Client: How does a small helical protein hold on to a surface where greasy side chains lie among hydroxyls and charges? It has to cover the former without stranding the latter. My target is a DUF4325 domain-containing protein from Candidatus Terrybacteria.

Target: MVGLRINMVDFGTFLSDRKKADADFLSVEPKLLAMPDGAVVVLNFEGISMLTPSFADEFITRVRSVVGKDRVEIEGTDDSVLQNAIETADWV

Starting minibinder: SRQQREFTRDFNTYIESLIKVKDPAYAAEIVKLFAKFLVDVYHKDPKFFEKLMKILIANKGVAKYLPKIIELFFKFLAQN

Folding the sequences together gives this model.
């Protein structure tokens, strides 16, 4: 079941820089911690104009560390540039 | 190194985004963010910065943005 849906455009349409990713994560961390055990967080990237691998890596890794790797789903990545940035983030 | 691989992946994302961009306002934002990224590379690994700058200067697909990227790079560098 979906416990939380995060619309990434709420942080801006140009997502870059690890420091910004950290700040954006901290803004939603209380909601992630309040989620029921076994619930899924959905990261919705619809509407993002640019996403760098460093932003994606920092934000997604931190979300996974809180809720568990299997509880994070990613959507809204129809653009090949967005897909590449997310796939590259798995390198960390 | 891991840091150099991360810099390269971000660098390639900025290049690809500028090649694909159609909206001039989006292009201006990407140029600004790219210049800030290059300042960060310069501070952390100046030798690798030189390597990336050589690649950037040689890239014909983004050549029209190069003067503004350089202008903003030096502007942001002076602020740090």

Consultant: Every structure and binding effect here is computed, not measured. In the starting model, the binder's first helix runs across target Met50, Thr52, Pro53 and Ser54, while its second covers target Phe14. All changes are in the binder, and each candidate is compared with its parent, the best design so far.

Client: Take leucine in place of Arg5, which has no steady contact, and methionine in place of Tyr26, which rests on target Phe14 and Ser49.

Consultant: It ranks about the same, so the parent stays. Leu5 finds no partner and Met26 keeps the tyrosine's contacts, suggesting that a ring is dispensable there.

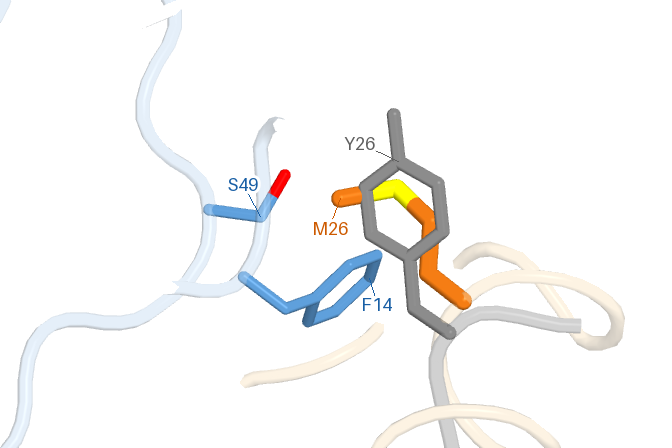
Methionine in place of Tyr26 near target Phe14 and Ser49, with old side chains gray, new ones orange and target residues blue. The close-ups each come from a single predicted structure, whose polar contacts are dashed; a bond that most other predictions lack is treated as absent in the text.

Client: What about aspartate in place of that same Tyr26, with histidine in place of Phe48, which has no lasting target contact?

Consultant: This ranks better and becomes the parent. Asp26 touches only target Phe14, and His48 remains uninvolved. Elsewhere, binder Lys20 trades target Val81 for a salt bridge with Asp79, while binder Asp10 gains target Thr52 and binder Thr13 loses target Pro53. The salt bridge may help, but neither change can be credited alone.

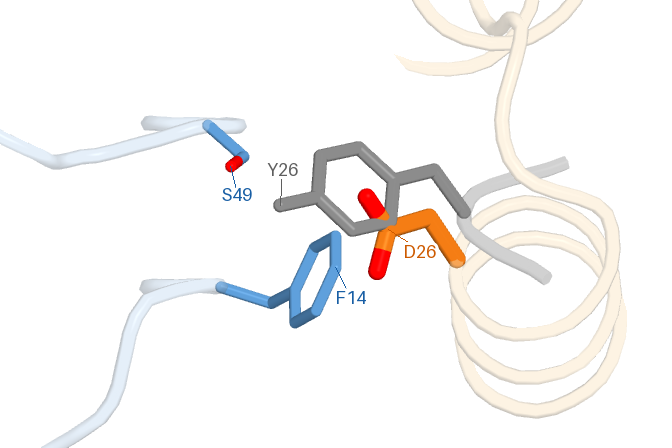
Aspartate in place of Tyr26, with target Phe14 and Ser49.

Client: Now phenylalanine in place of Tyr14, asparagine in place of Lys20 and alanine in place of Ile30. On the target, the tyrosine hydrogen-bonds to Ser16 and lies against Met50 and Thr52, the lysine pairs with Asp79, and the isoleucine meets Phe14 and Met50.

Consultant: Predicted affinity decreases sharply, and the binder shifts. The hydrogen bond and salt bridge disappear, Ala30 keeps only target Met50, and the new ring touches target Phe14 and Met50. Losing a hydroxyl, a charge and nonpolar bulk together probably removes too much support.

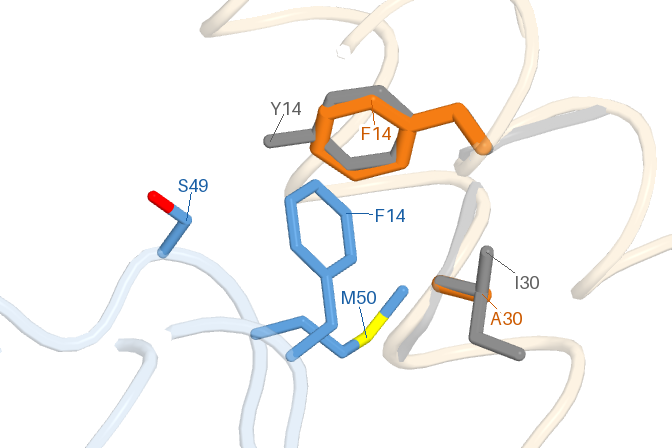
Phenylalanine in place of Tyr14 and alanine in place of Ile30, superimposed near target Phe14, Ser49 and Met50.

Client: And tryptophan in place of Tyr14, methionine in place of Arg2, which grazes target Val92, and asparagine in place of Ser17, which touches target Met50?

Consultant: That is predicted to bind far worse. Met2 has no stable contact, and Asn17 stays against target Met50. Trp14 keeps the tyrosine's neighbors but lacks its hydrogen bond to target Ser16. Phenylalanine lacks it too, so the hydroxyl may matter, though neither change appears alone.

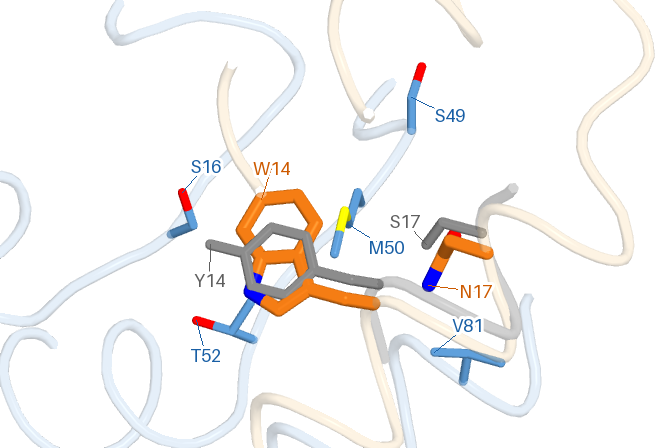
Tryptophan in place of Tyr14 and asparagine in place of Ser17, with target Ser16, Met50 and Thr52.

Client: Suppose we put lysine in place of both Arg2, at the edge of target Val92, and the unengaged Arg5.

Consultant: Predicted affinity is essentially unchanged, and the parent stands. Neither lysine settles on the target, as might be expected when peripheral residues keep their charge.

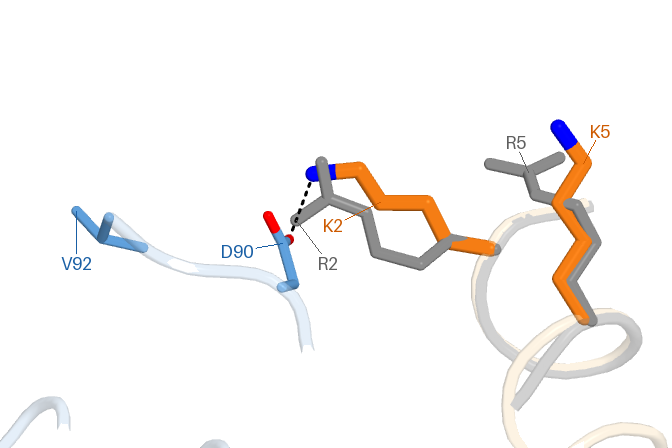
Lysine in place of Arg2 and Arg5, with target Asp90 and Val92.

Client: Next, leucine in place of Arg9, glutamine in place of Glu16 and threonine in place of Ala25. The arginine lies on target Pro53 and Thr88, the glutamate brushes target Val81, and the alanine has no steady partner.

Consultant: Predicted affinity increases, and all three are carried forward. Leu9 sits on target Pro53, Gln16 and Thr25 make no lasting contact, and binder Arg5 now reaches target Trp91. Leucine plausibly suits the nonpolar proline ring, although the other changes could contribute.

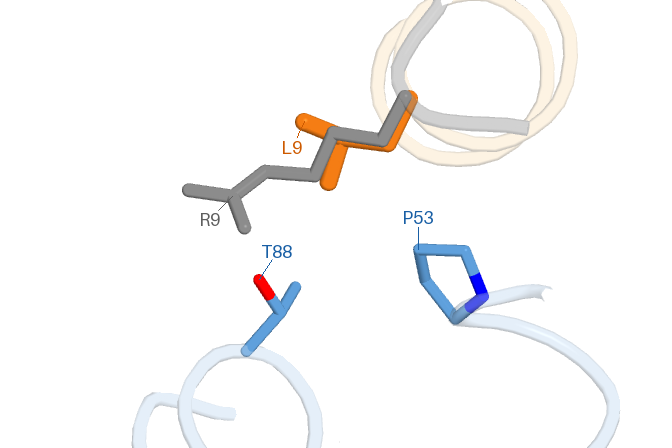
Leucine in place of Arg9, with target Pro53 and Thr88.

Client: What happens with arginine in place of Leu9, on target Pro53, and tyrosine in place of Asp26, on target Phe14?

Consultant: The candidate ranks worse. Arg9 still touches target Pro53 and Tyr26 regains target Ser49, but binder Arg5 leaves target Trp91. This suggests that at least one of the two replaced residues contributes to the earlier gains.

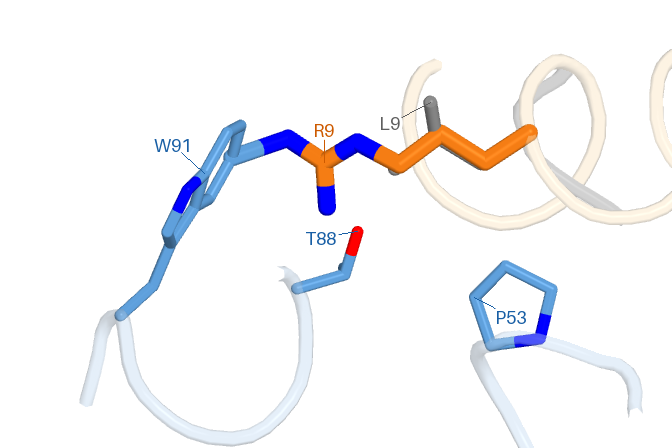
Arginine in place of Leu9, with target Pro53, Thr88 and Trp91.

Client: Consider glutamate in place of Arg5, methionine in place of Asp10 and phenylalanine in place of Ser17. Arg5 leans on target Trp91, Asp10 hydrogen-bonds to target Ser54, including its backbone, and Ser17 touches target Met50.

Consultant: It ranks far worse, with no reliable binding arrangement, so the new contacts are unknown. Methionine cannot reproduce the aspartate's hydrogen bonds, and a large ring may crowd the serine's space, but both explanations are inferences.

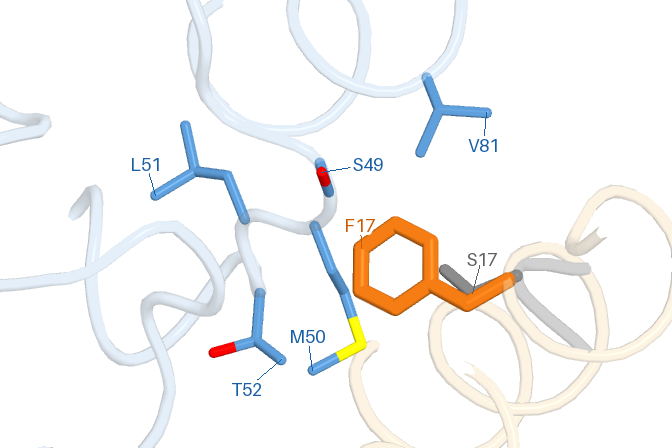
Phenylalanine in place of Ser17, superimposed near target Ser49, Met50 and Thr52.

Client: How about tryptophan in place of Asp26 and serine in place of Leu33? Both old residues touch target Phe14.

Consultant: Predicted affinity decreases steeply. Trp26 remains on target Phe14, whereas Ser33 leaves it and hydrogen-bonds to target Ser16. An exposed polar bond may be poor compensation for uncovering an aromatic ring, though the tryptophan could also be costly.

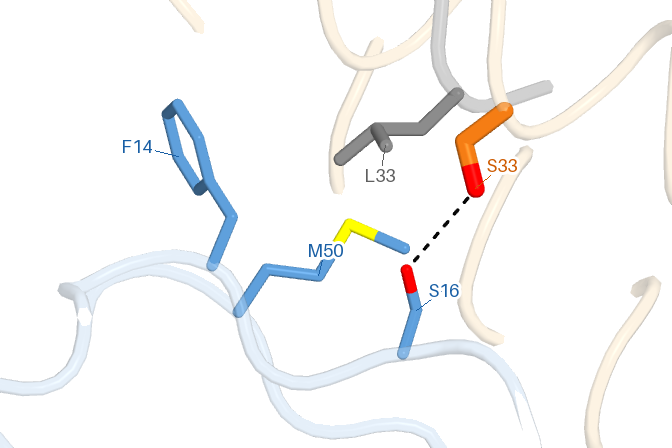
Serine in place of Leu33, with target Phe14, Ser16 and Met50.

Client: Then lysine in place of Asp10, the partner of target Ser54, and histidine in place of Asp26, beside target Phe14?

Consultant: The pair is predicted to bind much worse, and its position on the target is uncertain. A backbone NH needs a hydrogen-bond acceptor, which aspartate offers and lysine's charged tip does not. That is a likely cause, with the histidine's share unresolved.

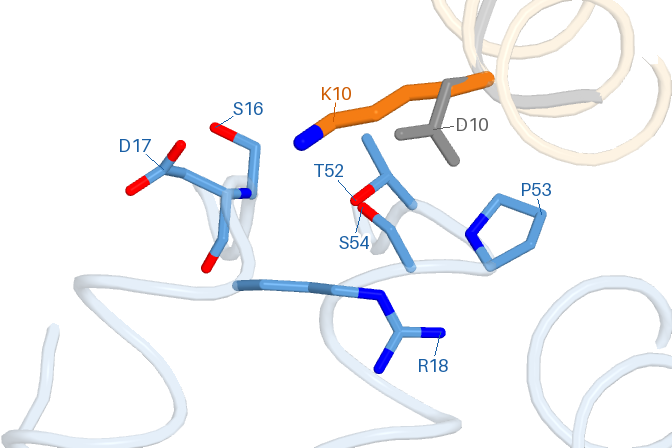
Lysine in place of Asp10, superimposed near target Arg18, Thr52 and Ser54.

Client: Try arginine in place of Glu6, tyrosine in place of Leu9 and valine in place of Thr13. The glutamate forms a salt bridge with target Arg18, touches Ser54 and sits near the like-charged Asp57. The leucine covers target Pro53, and the threonine target Thr52.

Consultant: This one ranks far worse. Arg6 pairs with target Asp57 and touches Val92, but faces the positive Arg18. Tyr9 adds target Thr88, and Val13 adds target Met50. Pairing with Arg18 may be the more useful choice, though the other changes cloud that reading.

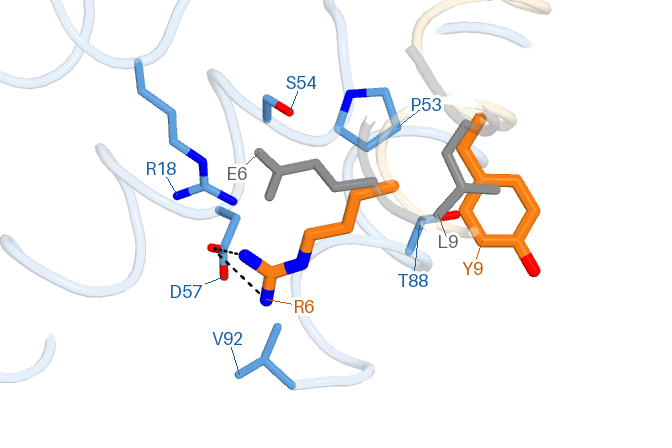
Arginine in place of Glu6 and tyrosine in place of Leu9, with target Arg18, Pro53, Asp57 and Thr88.

Client: What of methionine in place of Arg2, barely reaching target Val92, and tryptophan in place of Ile30, now resting on target Phe14?

Consultant: There is a large decrease in predicted affinity. Met2 is unengaged. Trp30 spreads over target Phe14, Ser49 and Met50, while binder Tyr14 loses its hydrogen bond to target Ser16. The rigid, bulky ring probably disturbs its neighbor.

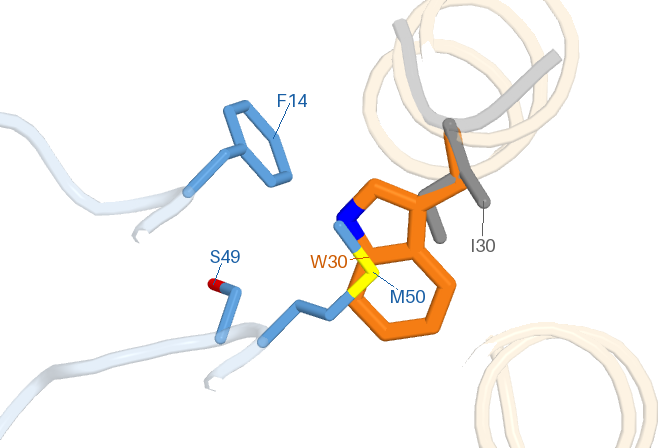
Tryptophan in place of Ile30, with target Phe14, Ser49 and Met50.

Client: And serine in place of Asp10, bonded to target Ser54, plus phenylalanine in place of Leu33, against target Phe14?

Consultant: It is predicted to bind worse, in a different orientation. Ser10 only grazes target Phe14, and Phe33 lands among target Ser49, Met50, Leu51, Val81 and Leu82. Losing the Ser54 bonds may free the binder to move, and the new packing apparently falls short of compensating.

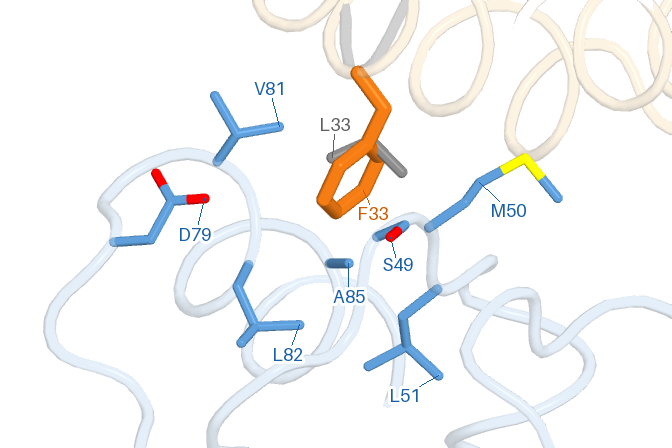
Phenylalanine in place of Leu33, superimposed near target Met50, Leu51, Val81 and Leu82.

Client: Take methionine in place of Arg5, on target Trp91, and glutamine in place of Glu6, salt-bridged to target Arg18.

Consultant: Predicted affinity decreases. Met5 merely skims target Val92, and Gln6 makes a neutral hydrogen bond to target Arg18. Removing the repulsion from target Asp57 seems not to repay the lost salt bridge and Trp91 contact.

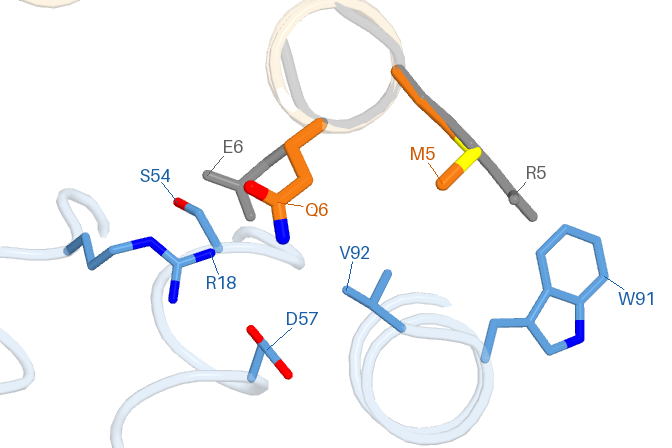
Glutamine in place of Glu6 and methionine in place of Arg5, with target Arg18, Asp57, Trp91 and Val92.

Client: How does the design fare with serine in place of Asp10, aspartate in place of Thr13 and valine in place of Ile30? The originals meet target Ser54, Thr52 and Phe14, respectively.

Consultant: Far worse in the ranking, and without a dependable placement. Serine may be too short for the aspartate's bonds, and Asp13 could put a charge where water has little access. Without trustworthy contacts, that remains conjecture.

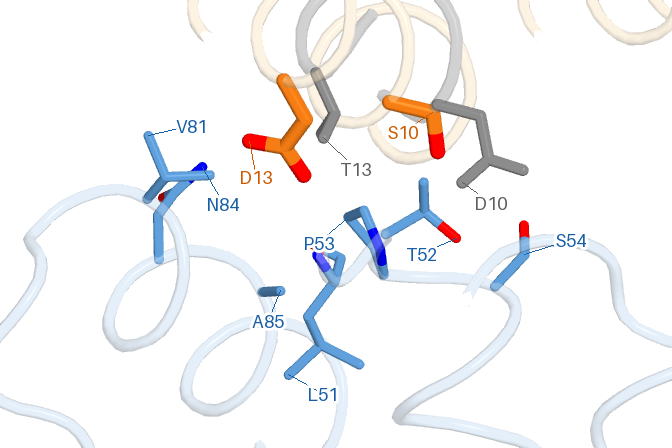
Aspartate in place of Thr13 and serine in place of Asp10, superimposed near target Thr52, Pro53 and Ser54.

Client: What about glutamine in place of Leu9, on target Pro53, and methionine in place of Ile30, on target Phe14?

Consultant: It is predicted to bind about equally well, so the parent stays. Gln9 touches target Pro53 and Thr88, so position 9 apparently need not be hydrophobic. Met30 reaches target Phe14, Ser49 and Met50 as tryptophan does, but its flexibility may make it easier to accommodate.

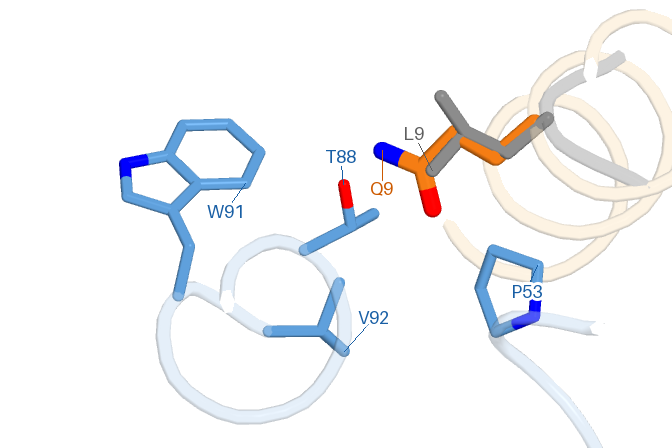
Glutamine in place of Leu9, with target Pro53, Thr88 and Trp91.

Client: And arginine in place of Leu9, on target Pro53, with leucine in place of Lys20, the partner of target Asp79?

Consultant: That ranks worse. Arg9 touches target Pro53 and hydrogen-bonds to the Thr88 backbone, but binder Arg5 again loses target Trp91. Leu20 scarcely reaches target Val81, which binder Gln16 now contacts. The missing salt bridge probably costs something, and the two arginines may repel each other.

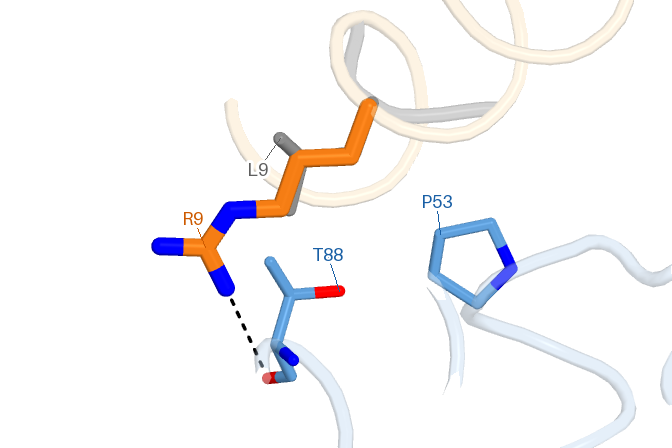
Arginine in place of Leu9, with target Pro53 and Thr88.

Client: Which design comes out best overall?

Consultant: The one carrying Leu9, Gln16, Thr25, Asp26 and His48. It ranks far better than the start, with a confidently predicted interface.

Its sequence: SRQQREFTLDFNTYIQSLIKVKDPTDAAEIVKLFAKFLVDVYHKDPKHFEKLMKILIANKGVAKYLPKIIELFFKFLAQN

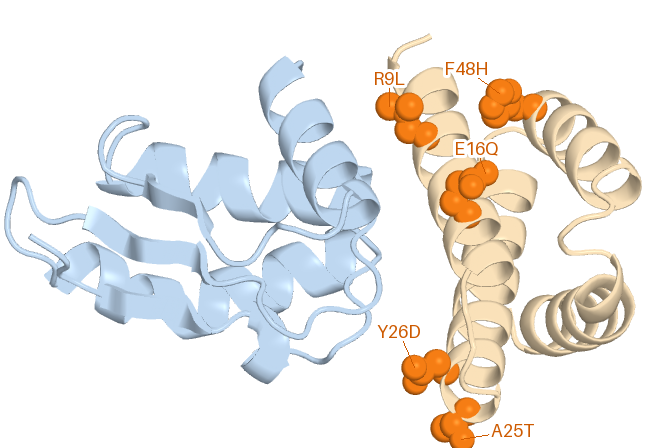
The final complex, with the target pale blue, the binder pale orange and side chains that differ from the start as orange spheres.

Client: So what does this target want from a binder?

Consultant: The predictions favor precise polar contacts around moderate nonpolar packing, though every candidate combines changes, so individual roles are inferred. On the binder's first helix, they favor Asp10 bonding to target Ser54, Tyr14 offering its hydroxyl to target Ser16, Glu6 pairing with target Arg18, and Lys20 with target Asp79. Small Thr13 and Ser17 lie against target Thr52 and Met50. Leucine or glutamine at position 9 suits target Pro53, and the best design rests Arg5 on target Trp91.

On the second helix, they favor covering target Phe14 with Leu33 and isoleucine or methionine at position 30, alongside Asp26 and Glu29. They argue against replacing Asp10 or Tyr14, neutralizing or reversing the salt-bridging charges, putting arginine at position 9, shrinking Leu33 to a polar residue, and forcing large rings into positions 30 or 33.